# A minibinder against Armadillo repeat-containing protein 6

The starting design is an 88-residue helical minibinder that lies against a mostly helical surface of Armadillo repeat-containing protein 6 from Aspidochirotida. Every structure and outcome described here is computed, and none has been measured.

Target sequence: MSNQLMMKQIISMTKAIAGNDNVKVAIVSVGGVPLILQALQTHIRVAQVGEAGCSALAAISLRNPKNANAIMSCGAAEIIVQVMSVHPQKPGVQKAACMAVRNLVARSREYCQCFIEAGAETLIRQAMPLPDCSDLAKAALRDLECQVELKELWKGEKNPLTIP

Starting binder sequence: SEPYPLLIVILEAAKKYPKYKREVQAFLELIEDGDDDDDDDGLLEDIDVLEDLFERSGFFAFDNDDGFDGDLVGFFEELLRLFKRRRR

The two are predicted to dock like this:
Amino acid sequence: MSNQLMMKQIISMTKAIAGNDNVKVAIVSVGGVPLILQALQTHIRVAQVGEAGCSALAAISLRNPKNANAIMSCGAAEIIVQVMSVHPQKPGVQKAACMAVRNLVARSREYCQCFIEAGAETLIRQAMPLPDCSDLAKAALRDLECQVELKELWKGEKNPLTIP
Amino acid sequence: SEPYPLLIVILEAAKKYPKYKREVQAFLELIEDGDDDDDDDGLLEDIDVLEDLFERSGFFAFDNDDGFDGDLVGFFEELLRLFKRRRR
């Protein structure tokens, strides 16, 4: 049994206990988030670690804006997108990543921009036709595009160039 | 990367959940007891020991889709039983 299998199991335990509101806050305060992100980078080619890590980040951030902020402050957007790009044909990885994107951007338009700049839109669209990924990928795209569109429309600068 | 640092900090977080606080605390104390003075070479730093504990505890029975529906107390109880047996 290898480090990657043990890491996958420990991260899966992290996801399971993050359902408790006190535990998810404690996971952040004890430094669990940087360790999860480091595991995702170290084991980037291991789909099981990628899936478990994205699921844990989704659970830690679920309905908790402070935890979402802590996760994004550690550079999670680029790492989640990298996990998606390395595992384009793994439906479990893509579903977990889309869920993490949704939970992380739920309360903050600036995090939508972080994911867009990291290239998440293209990867989420590529995940859409995978088995059982369509609904979640569409929801993640809606959360990202709706928030980005609202920022752009509110500024009102889009169309001065359409006037001949 | 090393599984042991992540396991320790996650167990510290887990004891905030009252349902299994006693079991987690007992397990953390058992790990620290193996870390005598200032050297952290206890049973759980050895990868082979960690693998054996996880296999014997049924830890690999955690499924991603089925989730973890409340088997966490049973998981910690099994780990504690296996760890105590190994120390004997």

Binder helix 1 lays L6, L7, V9, I10 and A13 along a largely hydrophobic patch formed by target I10, T14, A26, I27, V30 and L35. On binder helix 3, L50 and F54 meet target M6. The binder's loop residues F59 and F60 lie against target Q9, and helix 4 covers target M13 and A16.

Each mutant is compared with the template, the best design so far. Mutations always refer to the binder.

## I10Y

Owing to I10Y, the complex is predicted to weaken. Binder I10, on helix 1, rests against target T14 and I27, whereas the tyrosine mutant cannot be placed reliably. The space probably suits a compact aliphatic group better than a long ring with a polar tip. The template keeps I10.

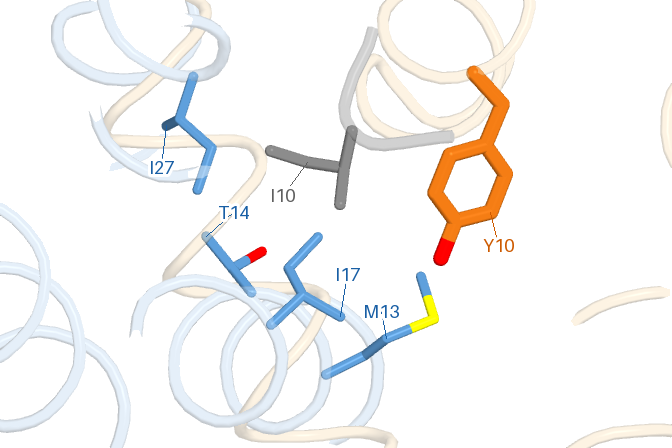
I10Y laid onto the template's pose near target M13, T14, I17 and I27, with the old side chain gray, the new one orange and target residues blue. Only one of the repeated predictions is pictured each time, with dashes for its possible hydrogen bonds; some don't hold up in repeat predictions, and the text doesn't count them.

## F60D

F60D likely leaves complex formation about as it was. In its loop, F60 leans on target L5 and Q9, while aspartate only grazes target K8 and Q9. The ring may be dispensable, or a negative charge near the lysine may offset the lost packing. The mutation is not carried forward.

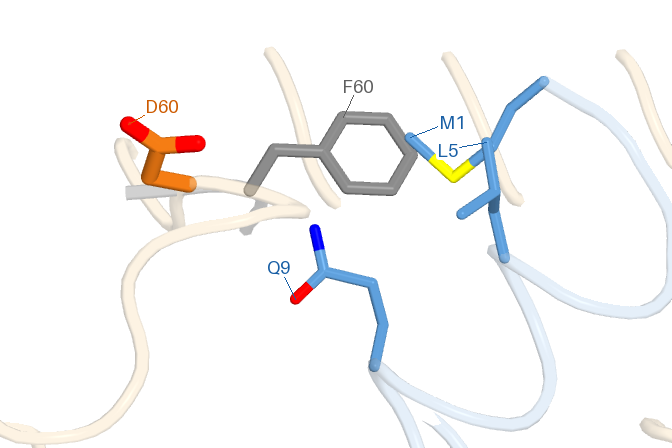
F60D beside target M1, L5 and Q9.

## L50E

If L50E is introduced, binding is expected to suffer. L50 on helix 3 touches target M6, and with glutamate no dependable binding arrangement emerges. A carboxylate is costly to withdraw from water, which plausibly makes it a poor partner for methionine. L50 stays.

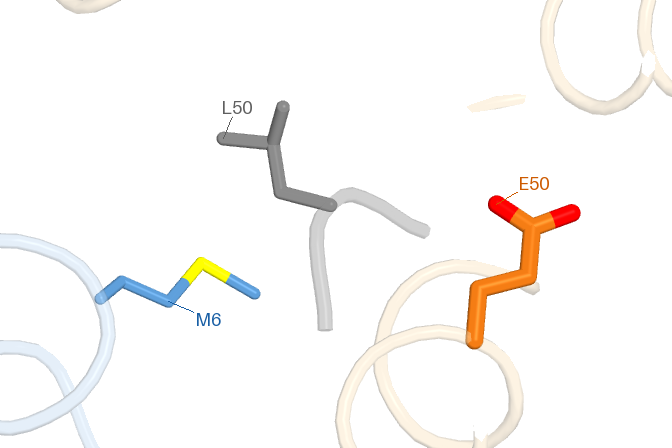
L50E overlaid on the template's pose, next to target M6.

## L79I

Here L79I raises predicted binding. Neither leucine nor isoleucine at this helix 4 position keeps a lasting contact with the target, but binder F59 gains a backbone hydrogen bond to target Q9. Moving the side chain's branch closer to the backbone may adjust the binder's internal packing and, through it, the loop. This mutant becomes the template.

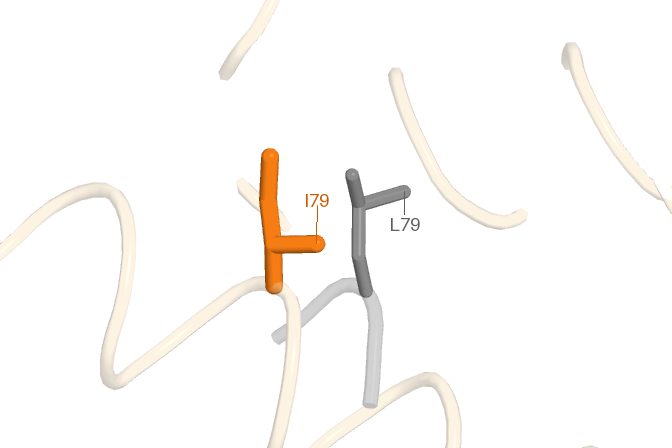
L79I, with no target residue near enough to show.

## F59H

The predicted outcome of F59H is a less stable complex. Besides its backbone hydrogen bond, F59 presses against target Q9 and M13; with histidine, the binder's placement becomes uncertain. Histidine offers the same backbone, so its smaller, more polar ring is the likelier cause. The template retains F59.

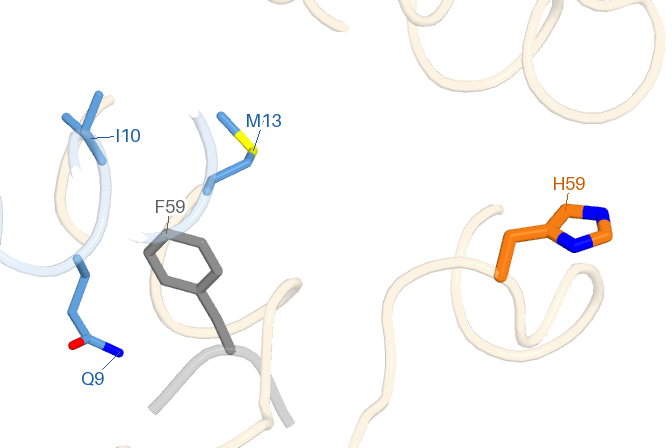
F59H overlaid on the template's pose, with target Q9, I10 and M13.

## F54A

Owing to F54A, the modelled complex weakens. F54 reaches from helix 3 to target M6, while alanine holds no contact and the binder shifts. Binder F59, F60 and F75 pick up target I17, M13 and Q9, respectively, but binder K16 leaves target N22 and V23, and the F59 hydrogen bond disappears. The new contacts apparently fail to make up for these losses, and F54 is kept.

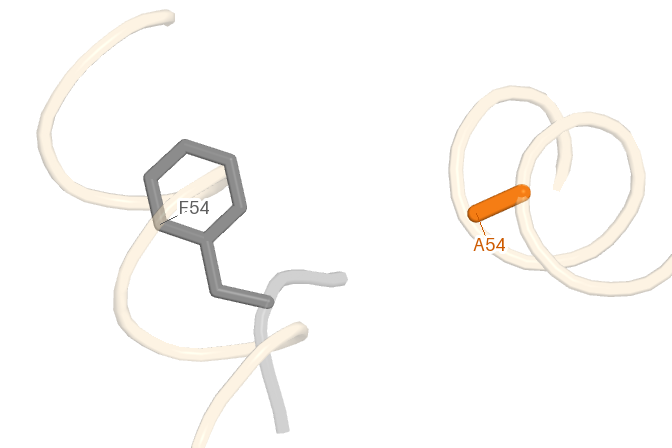
F54A with the template laid onto the new pose and no target residue close by.

## F62Q

F62Q likely disfavors complex formation. Neither side chain at this loop position steadily touches the target, yet the hydrogen bond from binder F59 to target Q9 is lost. The effect seems indirect: the ring may support the loop in a way that flexible, polar glutamine cannot. The template is unchanged.

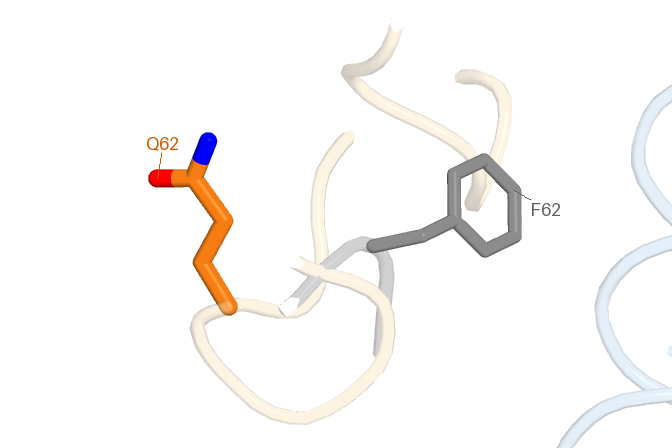
F62Q with the template laid onto the new pose and no target residue in range.

## V9Y

If V9Y is introduced, the predicted verdict is severe impairment. V9 on helix 1 nestles against target V30 and L35, and the mutant finds no convincing position on the target. Tyrosine is probably too bulky for this close meeting of aliphatic side chains. V9 remains.

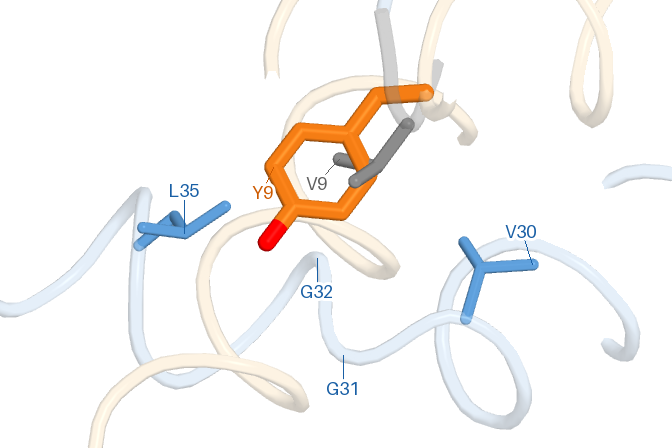
V9Y overlaid on the template's pose, facing target V30, G31, G32 and L35.

## F62Y

Here F62Y keeps predicted binding roughly steady. F62 has no persistent target contact, and tyrosine merely brushes target Q9. Set beside F62Q, this suggests that the loop benefits from an aromatic ring and tolerates an added hydroxyl. With no clear gain, the template keeps phenylalanine.

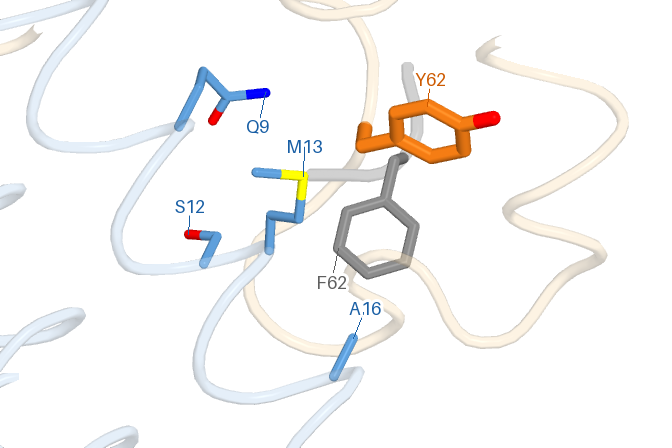
F62Y near target Q9, S12, M13 and A16.

## L6Y

The computed outcome of L6Y is a strongly destabilized complex. In the template, L6 of helix 1 sits among target I10, L35 and I36; with tyrosine, no reliable pose is found. This hydrophobic cluster suits leucine and presumably has little room for a rigid ring or its hydroxyl. L6 is retained.

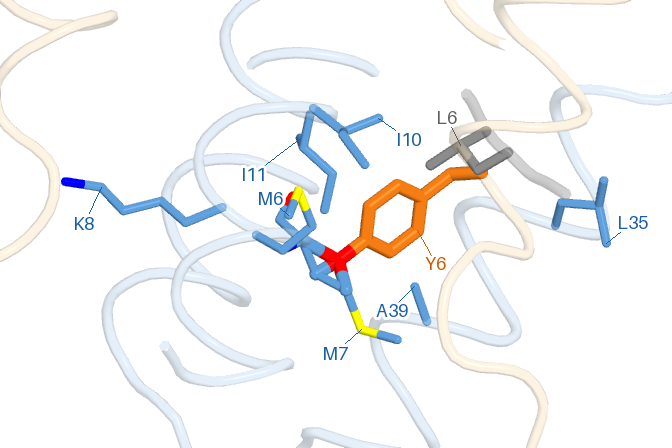
L6Y among target residues including M7, I10, I11 and L35.

## K16N

Owing to K16N, the complex is expected to loosen. K16, late in helix 1, spans target N22, V23 and A26, but asparagine reaches only A26. Binder F59 also loses its hydrogen bond to target Q9. None of the lysine's partners is acidic, so its long hydrocarbon stem may matter more than its charge. K16 stays.

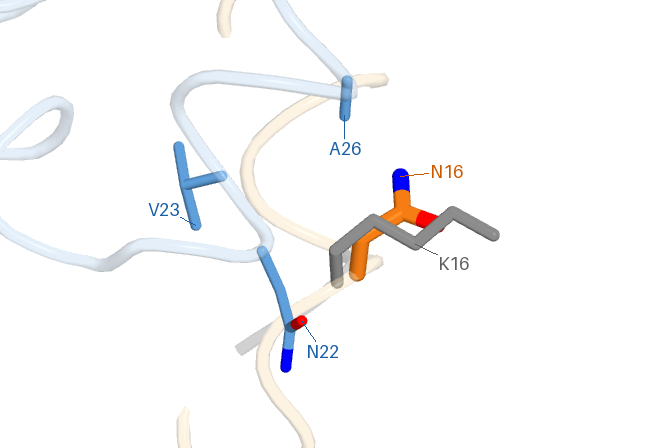
K16N beside target N22, V23 and A26.

## F62V

F62V likely works against complex formation. Valine, like phenylalanine here, makes no regular contact with the target, and the bond between binder F59 and target Q9 again disappears. Since glutamine and valine both fall short while tyrosine is tolerated, the loop appears to need a large ring, with hydrophobicity alone being insufficient. F62 is kept.

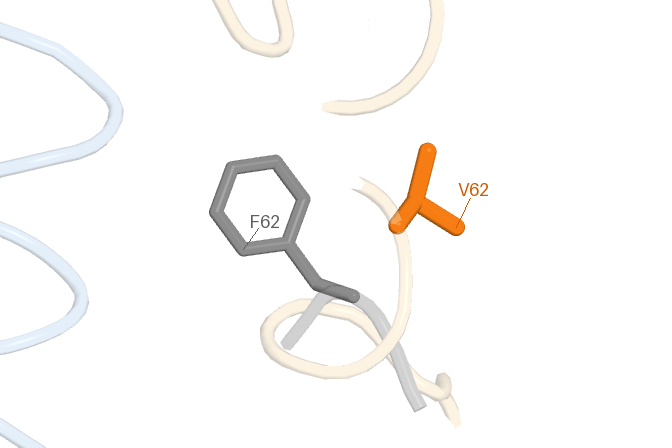
F62V with the template laid onto the new pose and no target residue nearby.

## I10L

If I10L is introduced, predicted binding is greatly impaired. Isoleucine fits against target T14 and I27, but the leucine mutant has no well-defined placement. The two residues are isomers, which points to shape: together with I10Y, the result suggests that this site favors isoleucine's branch next to the backbone. The contacts do not explain why leucine costs so much. Binder I10 stays.

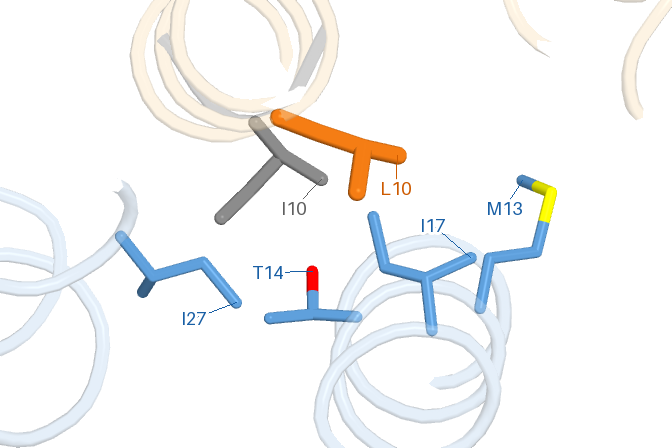
I10L against target M13, T14, I17 and I27.

## A13Y

Here A13Y sharply lowers predicted binding. The methyl group of A13 tucks against target A26 and I27, and tyrosine leaves the binder without a trustworthy pose. Helix 1 probably runs so close to the target here that a large ring would force the two apart. The template keeps A13.

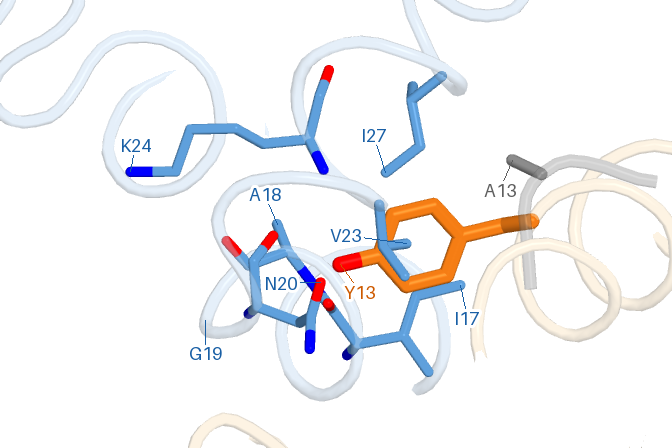
A13Y overlaid on the template's pose, near target residues including I17, V23, K24 and I27.

## Y17N

The predicted outcome of Y17N is a more stable complex. In the loop after helix 1, Y17 touches target N20 and V23, while asparagine keeps only N20. Elsewhere, binder D66 forms a salt bridge with target K15, and binder F59 and F60 gain target I17 and M13, respectively. Binder P3 loses target M7, binder F54 loses target M6, and the F59 hydrogen bond goes too.

A small polar residue may suit the target's N20 loop and let the binder settle differently. The result also shows that the F59 hydrogen bond is not required for a better prediction. Y17N joins L79I in the template.

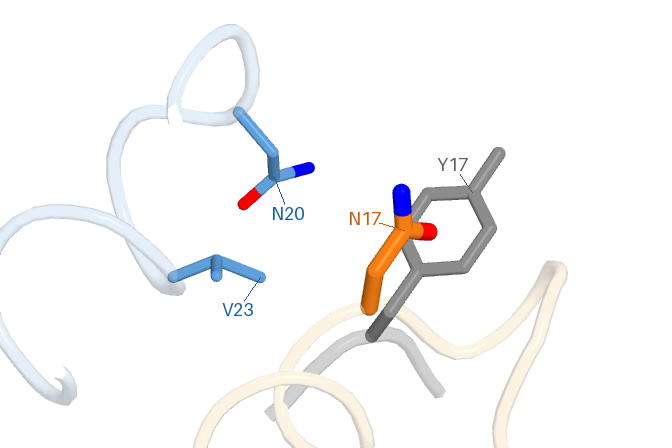
Y17N beside target N20 and V23.

## E78K

Owing to E78K, the complex is predicted to strengthen greatly. E78 on helix 4 lies against target M1 and M6, whereas lysine has no lasting target contact and the binder changes position. Binder P3, Y4 and Y20 gain target M7, M6 and I17, respectively. Binder F59 gives up target M13 and I17, and binder F60 also leaves target M13.

Taking a carboxylate away from two methionines may help, and a positive charge may ease repulsion within this very acidic binder. The contacts cannot separate these explanations. E78K is carried forward.

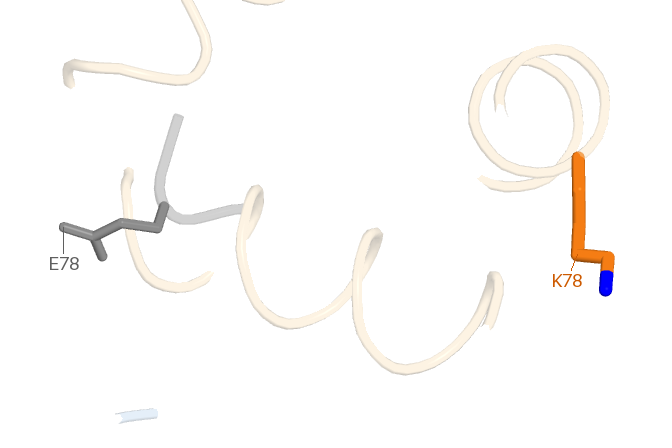
E78K with the previous template laid onto the new pose and no target residue close enough to show.

## Y17N+E78K+L79I

The best design overall is Y17N+E78K+L79I. It is predicted to bind far better than the starting design, and its interface is modelled with confidence.

Final binder sequence: SEPYPLLIVILEAAKKNPKYKREVQAFLELIEDGDDDDDDDGLLEDIDVLEDLFERSGFFAFDNDDGFDGDLVGFFEKILRLFKRRRR

Of the mutated residues, only N17 steadily touches the target, so the gains probably come from how the binder presents the rest of its surface. In this complex, binder F54 rests on target M6, and binder F59 and F62 both make backbone hydrogen bonds to target Q9.

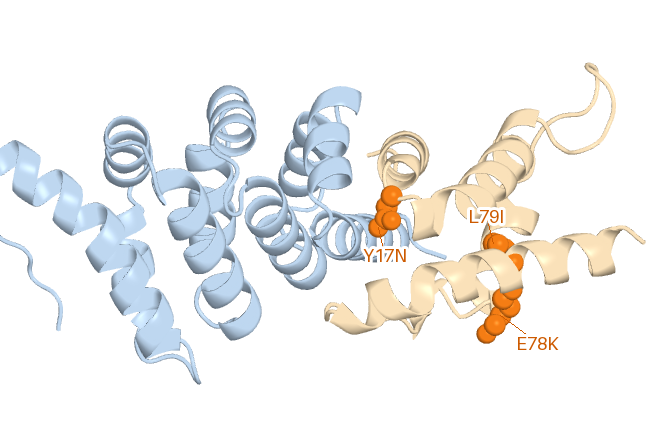
The whole final complex, with the target pale blue, the binder pale orange and the side chains of Y17N+E78K+L79I as orange spheres.

## What this target wants from a binder

The predictions favor a closely fitted aliphatic face on binder helix 1: L6 against target I10, L35 and I36, V9 against target V30, I10 against target T14 and I27, and a small A13 against target A26 and I27. Tyrosine is disfavored at each position, as is even leucine at position 10. Further along the binder, long lysine is preferred to asparagine at 16, and asparagine to tyrosine at 17.

Around target M6 and Q9, the predictions favor sizeable hydrophobic residues at binder positions 50, 54 and 59. Charge at 50, truncation at 54 and a polar ring at 59 are best avoided, although position 60 tolerates aspartate. Among the binder's supporting positions, they favor an aromatic ring at 62, lysine over glutamate at 78, and isoleucine over leucine at 79.